The target is an N-acetyltransferase from Actinomycetes.

Target sequence: MSPSTFSTARLDAEPLTPDHATEAFDVLNSIELHRYIGGEPLTHEALTARYARLSAGSPADVSDVWANWLLRERVSGHLIGTVQATISVDQGSAAIAWVVGVEFQRRGFASEAARGLVEWLSTHGIARLEAYIHPENLGSNGVAQALGLERTGLFEDGEEIWRSPGFTAAA

Starting nanobody, numbered sequentially along the chain: QVQLQESGGGLVQPGGSLRLSCAASGSSISGYILGWYRQAPGKQRELVAAISSSGGTNYADSVKGRFTISRDNAKNTVYLQMNSLKPEDTAVYYCTAIRPRRQRFYWGQGTQVTVSS

Structure prediction before any mutation:
Amino acid sequence: MSPSTFSTARLDAEPLTPDHATEAFDVLNSIELHRYIGGEPLTHEALTARYARLSAGSPADVSDVWANWLLRERVSGHLIGTVQATISVDQGSAAIAWVVGVEFQRRGFASEAARGLVEWLSTHGIARLEAYIHPENLGSNGVAQALGLERTGLFEDGEEIWRSPGFTAAA
Amino acid sequence: QVQLQESGGGLVQPGGSLRLSCAASGSSISGYILGWYRQAPGKQRELVAAISSSGGTNYADSVKGRFTISRDNAKNTVYLQMNSLKPEDTAVYYCTAIRPRRQRFYWGQGTQVTVSS
Repeated sequence: MSPSTFSTARLDAEPLTPDHATEAFDVLNSIELHRYIGGEPLTHEALTARYARLSAGSPADVSDVWANWLLRERVSGHLIGTVQATISVDQGSAAIAWVVGVEFQRRGFASEAARGLVEWLSTHGIARLEAYIHPENLGSNGVAQALGLERTGLFEDGEEIWRSPGFTAAA
Repeated sequence: QVQLQESGGGLVQPGGSLRLSCAASGSSISGYILGWYRQAPGKQRELVAAISSSGGTNYADSVKGRFTISRDNAKNTVYLQMNSLKPEDTAVYYCTAIRPRRQRFYWGQGTQVTVSS
């Protein structure tokens, strides 16, 4: 299973390639954007290396599928962010994430992109969803809530785990 | 954020043994996939051994039967026991930790292992 292009009302989600790094650099080069994901904005060289790493797929001994997309606004042609899924095909589950560049926030793009990703996952048999979100990241918390995910009260590495209803009821 | 620090490298004769340790800090490793990679001069980094959060192990063919990876979650530490060392095992060895649900890959600084007579 590998990522494929999907579309929303305003966005085309393109599977991540190393060549995206140059274009994505301007969108993702914001210290505000790194506030909740940690670290400093990446250099162009570091971002290129990261995208090469991600486009190669999951590491050895990671059975999950690592899928990443760049989000392109159709009208302008600009990259505006990313969405990500870590997919357990055997369990029919995925951890999802989204990032929208600061200049493109508060226009509904994150919710639109996240919903498009959920629909893509559903067509691939993946219905059990989770997201890992810093409690103070109010924007992303709002997106998770709009997707129908629920807080679990469980934390991993400073992030709260949100899950779709019935996530743990497999058996 | 997990931070990783290797120790235990050094010079050893062929046929000898070394035990590498990697101490993790900043987060518990219990949910992480832990591993060891190595890089010889002029070569790409390669996976040597990995151990899942449930304890399942995987080894490169070149080290099977000679190397053993283990983890101690209570001490926040991963180990690589290296026996029957050969000159071709000479490399910088890197500890790794993977948070697979966030697609994060953390590296240590590396420790030199040199196998020569």

All structures and binding outcomes here are computed, and none has been tested by experiment.

The binder's S27 hydrogen-bonds to target D157, and its I98 rests against target W66. Would S27->K with I98->N hold the target more firmly than the incumbent, our best design so far?

Prediction: No, just as firmly, so the starting design stays. K27 lies against D157 without a salt bridge, and N98 meets target V62 instead of W66. Contacts gained around target D61 may offset losses in the binder's CDR3 loop.

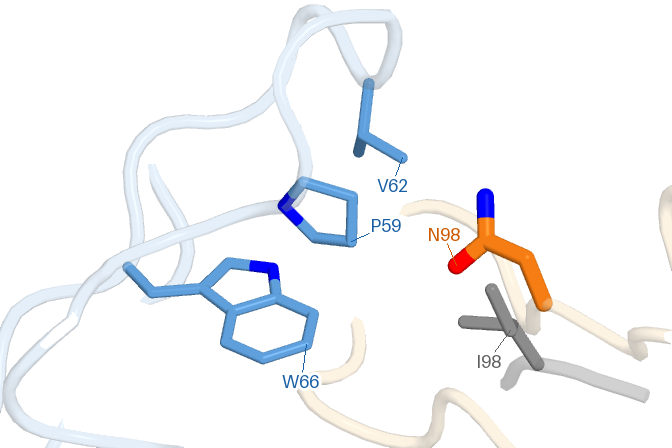
Mutation I98->N near target P59, V62 and W66, with the old side chain gray, the new one orange and target residues blue. Only one of the repeated predictions is pictured each time, with dashes for its possible hydrogen bonds; some don't hold up in repeat predictions, and the text doesn't count them.

Binder R99 forms salt bridges with target E156, D157 and E159. What is the binding outcome of R99->K together with S27->Y, which replaces the serine bonded to D157?

Prediction: No meaningful shift, and neither is kept. Y27 touches D157 and bonds to its backbone, while K99 pairs only with E156. Arginine's wider reach across this acidic patch may be dispensable.

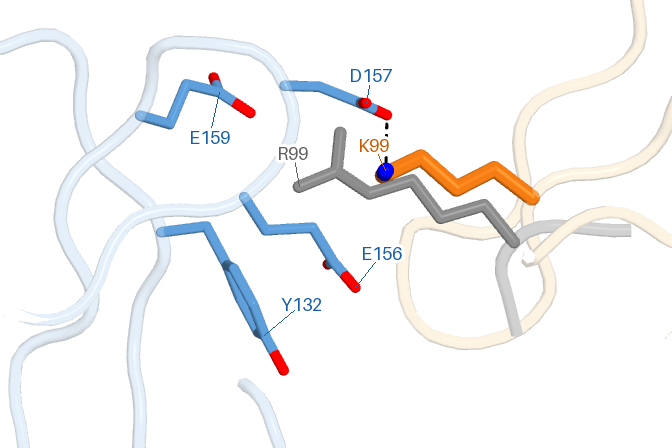
Mutation R99->K with target Y132, E156, D157 and E159.

Binder N58 has no steady partner, and F105 leans on target R53. Binder R101 pairs with target D64 and E130, touches Y132 and bonds through its backbone to T86. Does a design with N58->F, R101->I and F105->L bind less or more avidly?

Prediction: Equally avidly, leaving the incumbent in place. F58 reaches target A60, L105 stays on R53, and I101 sits against target A95 and Y132. Nonpolar contact may make up for the lost salt bridges.

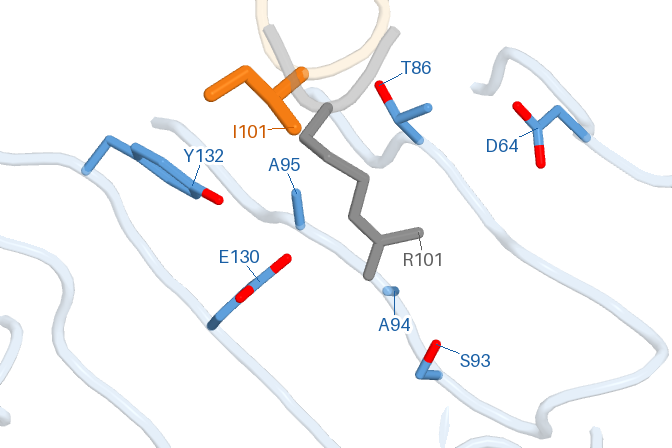
Mutation R101->I with target D64, T86, A95, E130 and Y132.

Binder I98 lies against target W66. Is I98->L an upgrade?

Prediction: No, more of a sidegrade, and it is not adopted. Leucine keeps W66 and also touches target P59. These similarly sized hydrocarbon side chains seem interchangeable here.

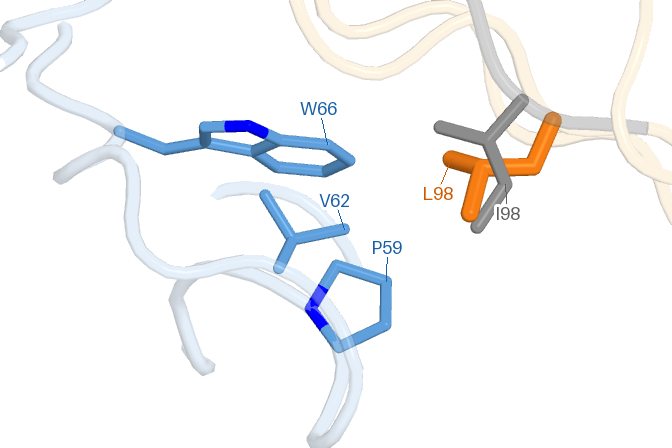
Mutation I98->L with target P59, V62 and W66.

Do S27->N and N58->V do anything to binding, given that binder S27 bonds to target D157 and N58 has no lasting contact?

Prediction: Not really, the pair is neutral and is set aside. Asparagine donates a hydrogen bond to D157 as serine does, and V58 finds no partner, so the interface chemistry hardly changes.

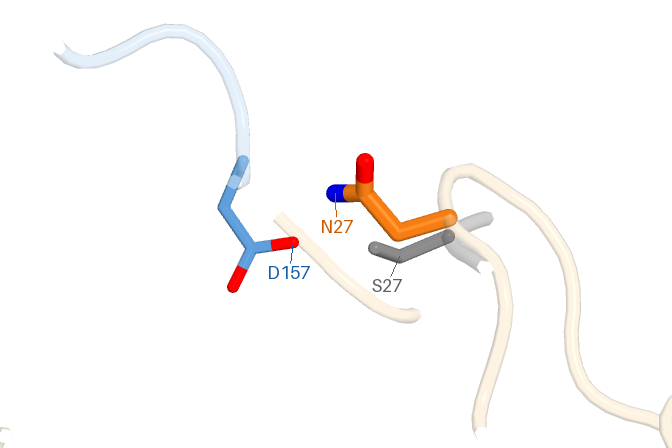
Mutation S27->N beside target D157.

Binder F105 rests on target R53. Would F105->D leave the target more firmly bound?

Prediction: No, just as firmly, so phenylalanine stays. D105 forms a salt bridge with R53, and the binder's framework picks up target A60 and D61. Arginine can partner either a ring or a carboxylate, which may explain the even trade.

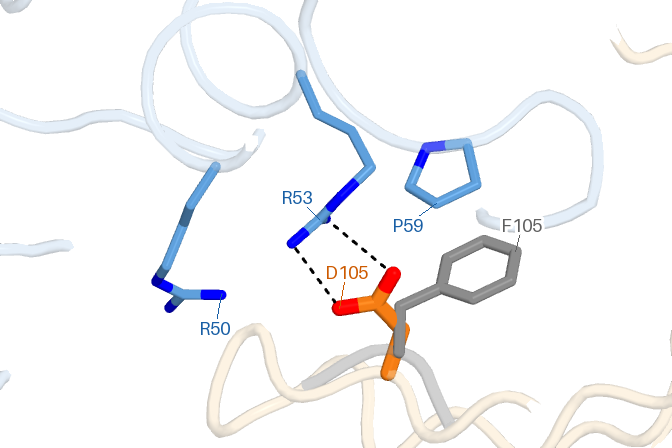
Mutation F105->D with target R50, R53 and P59.

Binder P100 touches target V62 and makes a backbone bond to W66, while F105 meets target R53. Binder Q103 lies against target W66 and Q84 and hydrogen-bonds to N68, Q84, T86 and the A85 backbone. What comes of P100->D, Q103->V and F105->I?

Prediction: A reduction in binding, and all are dropped. The binder repositions, with I105 against target R50 and R53. D100 lands near target D64, another negative charge, and V103 keeps nonpolar contacts but has no amide for glutamine's hydrogen bonds. Either change could be responsible.

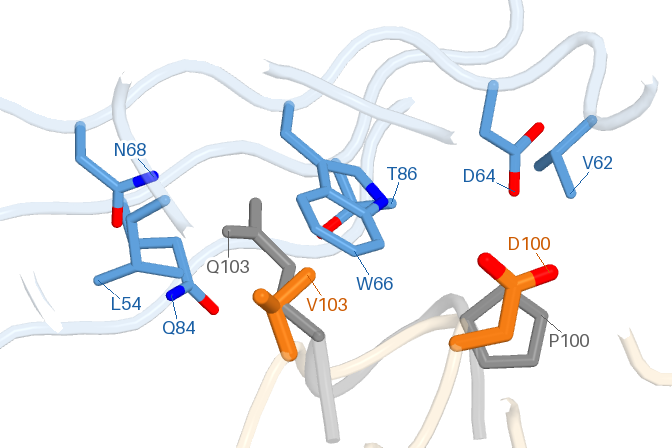
Mutations Q103->V and P100->D with target D64, W66, N68, Q84 and T86.

Binder R101 bridges target D64 and E130 and also contacts T86 and Y132. Does the R101->K design bind less or more avidly than the incumbent?

Prediction: More avidly, making it the new incumbent. Lysine gives up D64, retains E130, T86 and Y132, and adds target A95. The binder settles differently, bringing its I33 onto target W66. A slimmer side chain probably suits this spot by combining the nonpolar contact seen with isoleucine and a charge for E130.

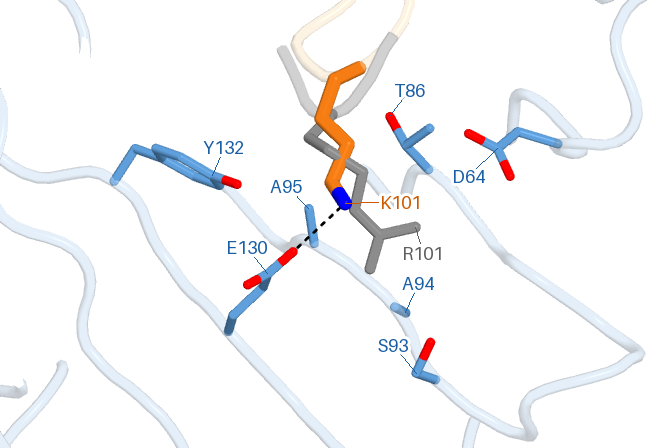
Mutation R101->K with target D64, T86, A95, E130 and Y132.

In this incumbent, binder S52 bonds to target D61, and R102 lies on target Y132 while pairing with D157 and E159. Binder Q103 bonds to target N68, T86 and the A85 backbone. Is the combination of S52->G, R102->K and Q103->E an upgrade?

Prediction: No, a large downgrade, and it is discarded. G52 only grazes D61, K102 loses D157, and E103 keeps N68 and T86 but loses A85. Glutamate lacks glutamine's hydrogen-bond donor and brings negative charge to an acidic surface, a plausible contributor among these mutations.

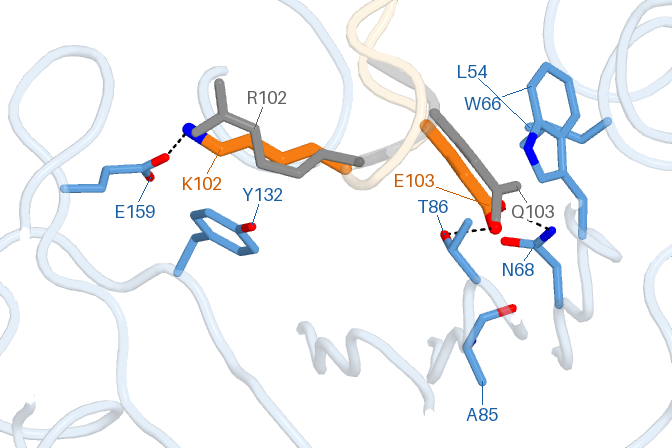
Mutations Q103->E and R102->K with target W66, N68, A85, T86, Y132 and E159.

Does R102->K alone, replacing the binder arginine that contacts target Y132, D157 and E159, do anything to binding?

Prediction: Yes, it weakens it, so arginine stays. Lysine keeps Y132 and E159 but misses D157, and the binder moves, pulling its I33 off target P59 and W66. Arginine's broad, flat tip probably serves this site better. The drop is smaller than in the previous design, suggesting that S52->G, Q103->E or both add harm there.

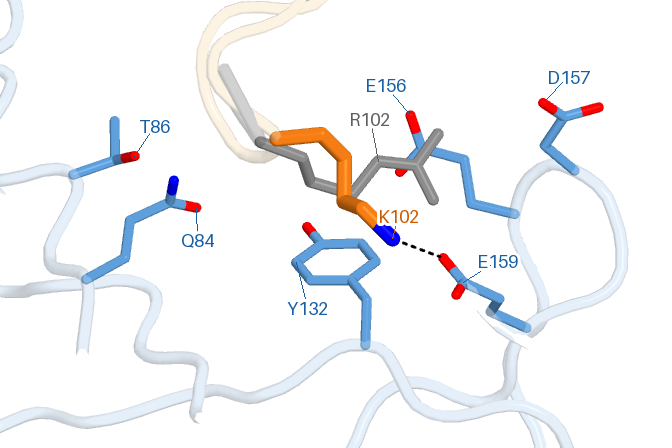
Mutation R102->K with target Y132, E156, D157 and E159.

Binder G56 makes a backbone bond to target D61, and R99 now pairs with target E156 and D157. Would G56->I with R99->S hold the target more firmly?

Prediction: Yes, more firmly, and both enter the incumbent. I56 presses against D61, S99 has no steady partner, and binder Y32 gains a bond to D157. The contacts do not clearly explain the gain, though exposed salt bridges can be worth little because water competes for the charges.

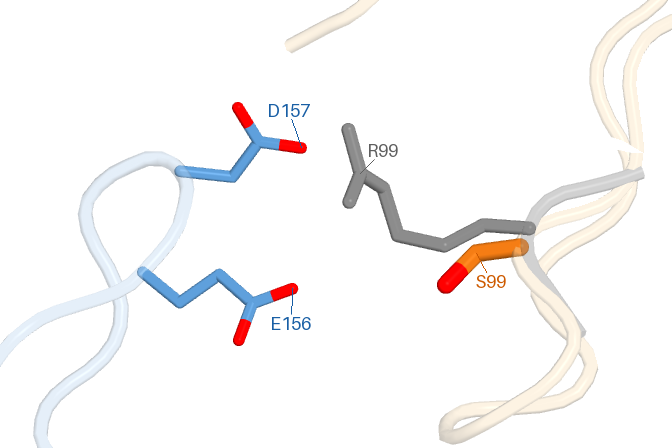
Mutation R99->S beside target E156 and D157.

With binder Y32 bonded to target D157 and S99 unengaged, what is the binding outcome of Y32->K plus S99->R?

Prediction: A reduction, so the incumbent stands. K32 pairs with D157 and R99 with target E156 and E159, but the binder shifts and its I33 leaves target P59 and W66. The new salt bridges may not repay that lost nonpolar contact.

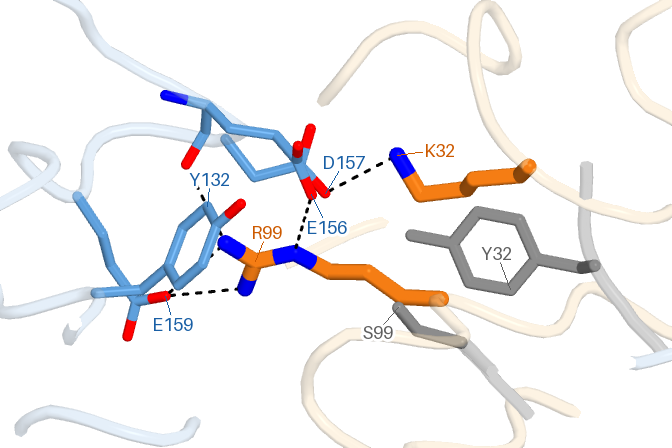
Mutations S99->R and Y32->K with target Y132, E156, D157 and E159.

Binder S53 only brushes target D61, S99 remains unengaged, and P100 bonds through its backbone to target W66. Does a design with S53->K, S99->R and P100->T bind less or more avidly?

Prediction: More avidly, and all are carried forward. Binder K53 has no steady contact, while R99 engages target E156, D157 and E159. T100 both touches and hydrogen-bonds to W66, and its backbone bonds to target T86. In the adjusted pose, binder L47 and A50 meet target P59, while S27 and Y32 release D157. Threonine's hydroxyl and methyl groups plausibly suit W66, but its contribution is not isolated.

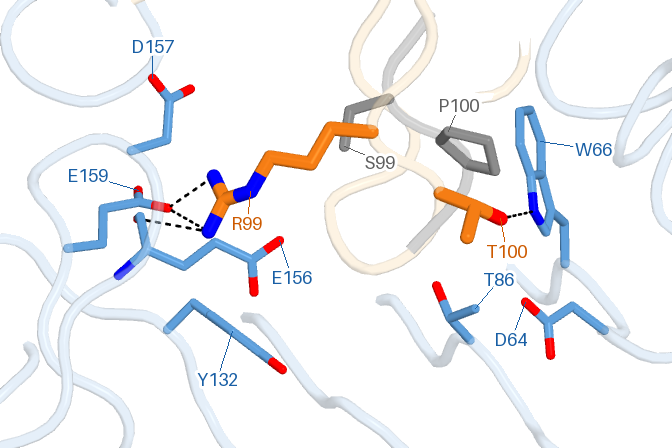
Mutations P100->T and S99->R with target W66, T86, E156, D157 and E159.

Binder A50 now sits against target P59. Is A50->P an upgrade?

Prediction: No, a large downgrade, and alanine stays. P50 makes no lasting contact, and the binder reorients, its L47, S52 and N58 losing their hold on target P59 and A60. Proline lacks a backbone NH and may distort the strand that supports this patch.

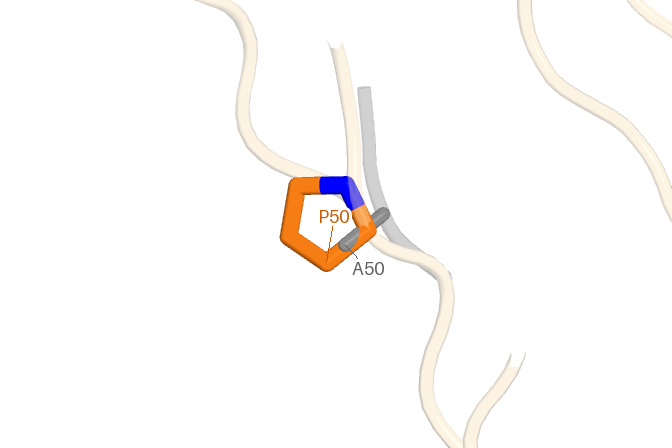
Mutation A50->P, with the old binder laid onto the new pose and no target residue near enough to draw.

Binder T100 contacts target W66 and T86, K101 contacts target T86, A95, E130 and Y132, and Y106 bonds to target D157. Do T100->N, K101->R and Y106->W do anything to binding?

Prediction: Yes, they weaken it greatly and are rejected. N100 and R101 make polar contacts, including with target D64, but give up close packing with W66 and A95 respectively. W106 loses D157, and binder contacts at target P59 and A60 fall away. The result agrees with the earlier preference for lysine at 101, though any of these mutations could contribute.

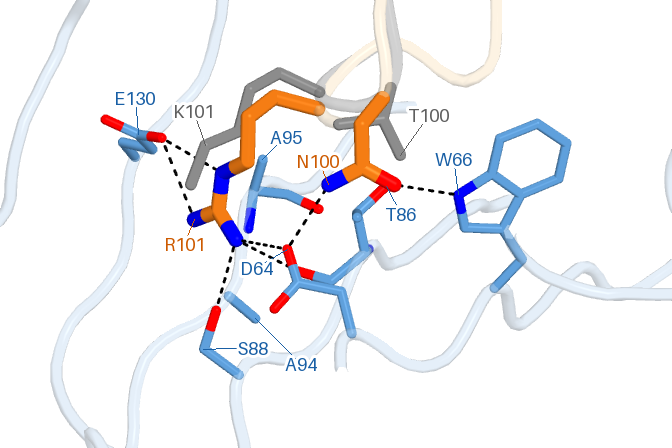
Mutations K101->R and T100->N with target D64, W66, T86, S88, A95 and E130.

Binder N58 bonds to the backbone of target P59, R104 touches target I37 and pairs with E159, and F105 lies on target R53 and W66. Would N58->Y, R104->M and F105->E hold the target more firmly?

Prediction: No, less firmly, so none is kept. Y58 has no steady partner, and M104 only skims target R50 and W66. E105 pairs with R53 and touches P59, but the binder moves and its L47 and A50 leave P59. Since an acid at 105 is tolerated in the starting design, the losses at 58 and 104 are plausible causes, although F105 now has a W66 contact to lose too.

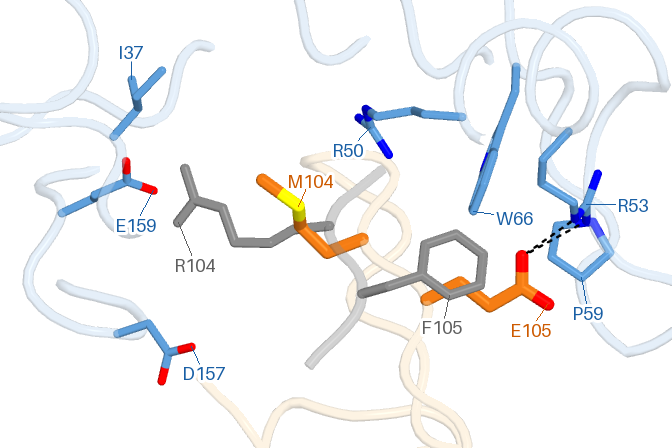
Mutations F105->E and R104->M with target I37, R50, R53, P59, W66 and E159.

The best design overall carries S53->K, G56->I, P100->T and R101->K, with arginine restored at 99. It has a confidently modelled interface and is predicted to bind far better than the start.

Final sequence: QVQLQESGGGLVQPGGSLRLSCAASGSSISGYILGWYRQAPGKQRELVAAISKSGITNYADSVKGRFTISRDNAKNTVYLQMNSLKPEDTAVYYCTAIRTKRQRFYWGQGTQVTVSS

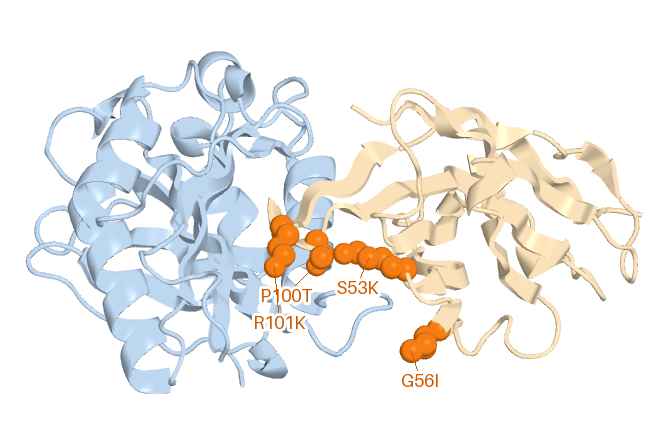
The whole final complex, with the target pale blue, the binder pale orange and side chains that differ from the start as orange spheres.

The predictions favor a binder whose CDR3 carries most of the interface. Single mutations give the clearest guidance: lysine at binder 101 for target A95, E130 and Y132, arginine at 102 for target Y132 and its acidic neighbors, and alanine over proline at 50, against target P59.

Combined mutations suggest keeping binder T100 against target W66, the amide of Q103 among target N68, Q84, A85 and T86, R104 by target I37 and E159, and Y106 by target D157. Binder L47, S52 and N58 complete the patch at target P59 and A60. Binder positions 27, 98, 99 and 105 appear more forgiving.

The predictions argue against proline at 50 and, less certainly, against acids at 100 or 103. They also discourage adding salt bridges at the expense of close packing around target P59 and W66.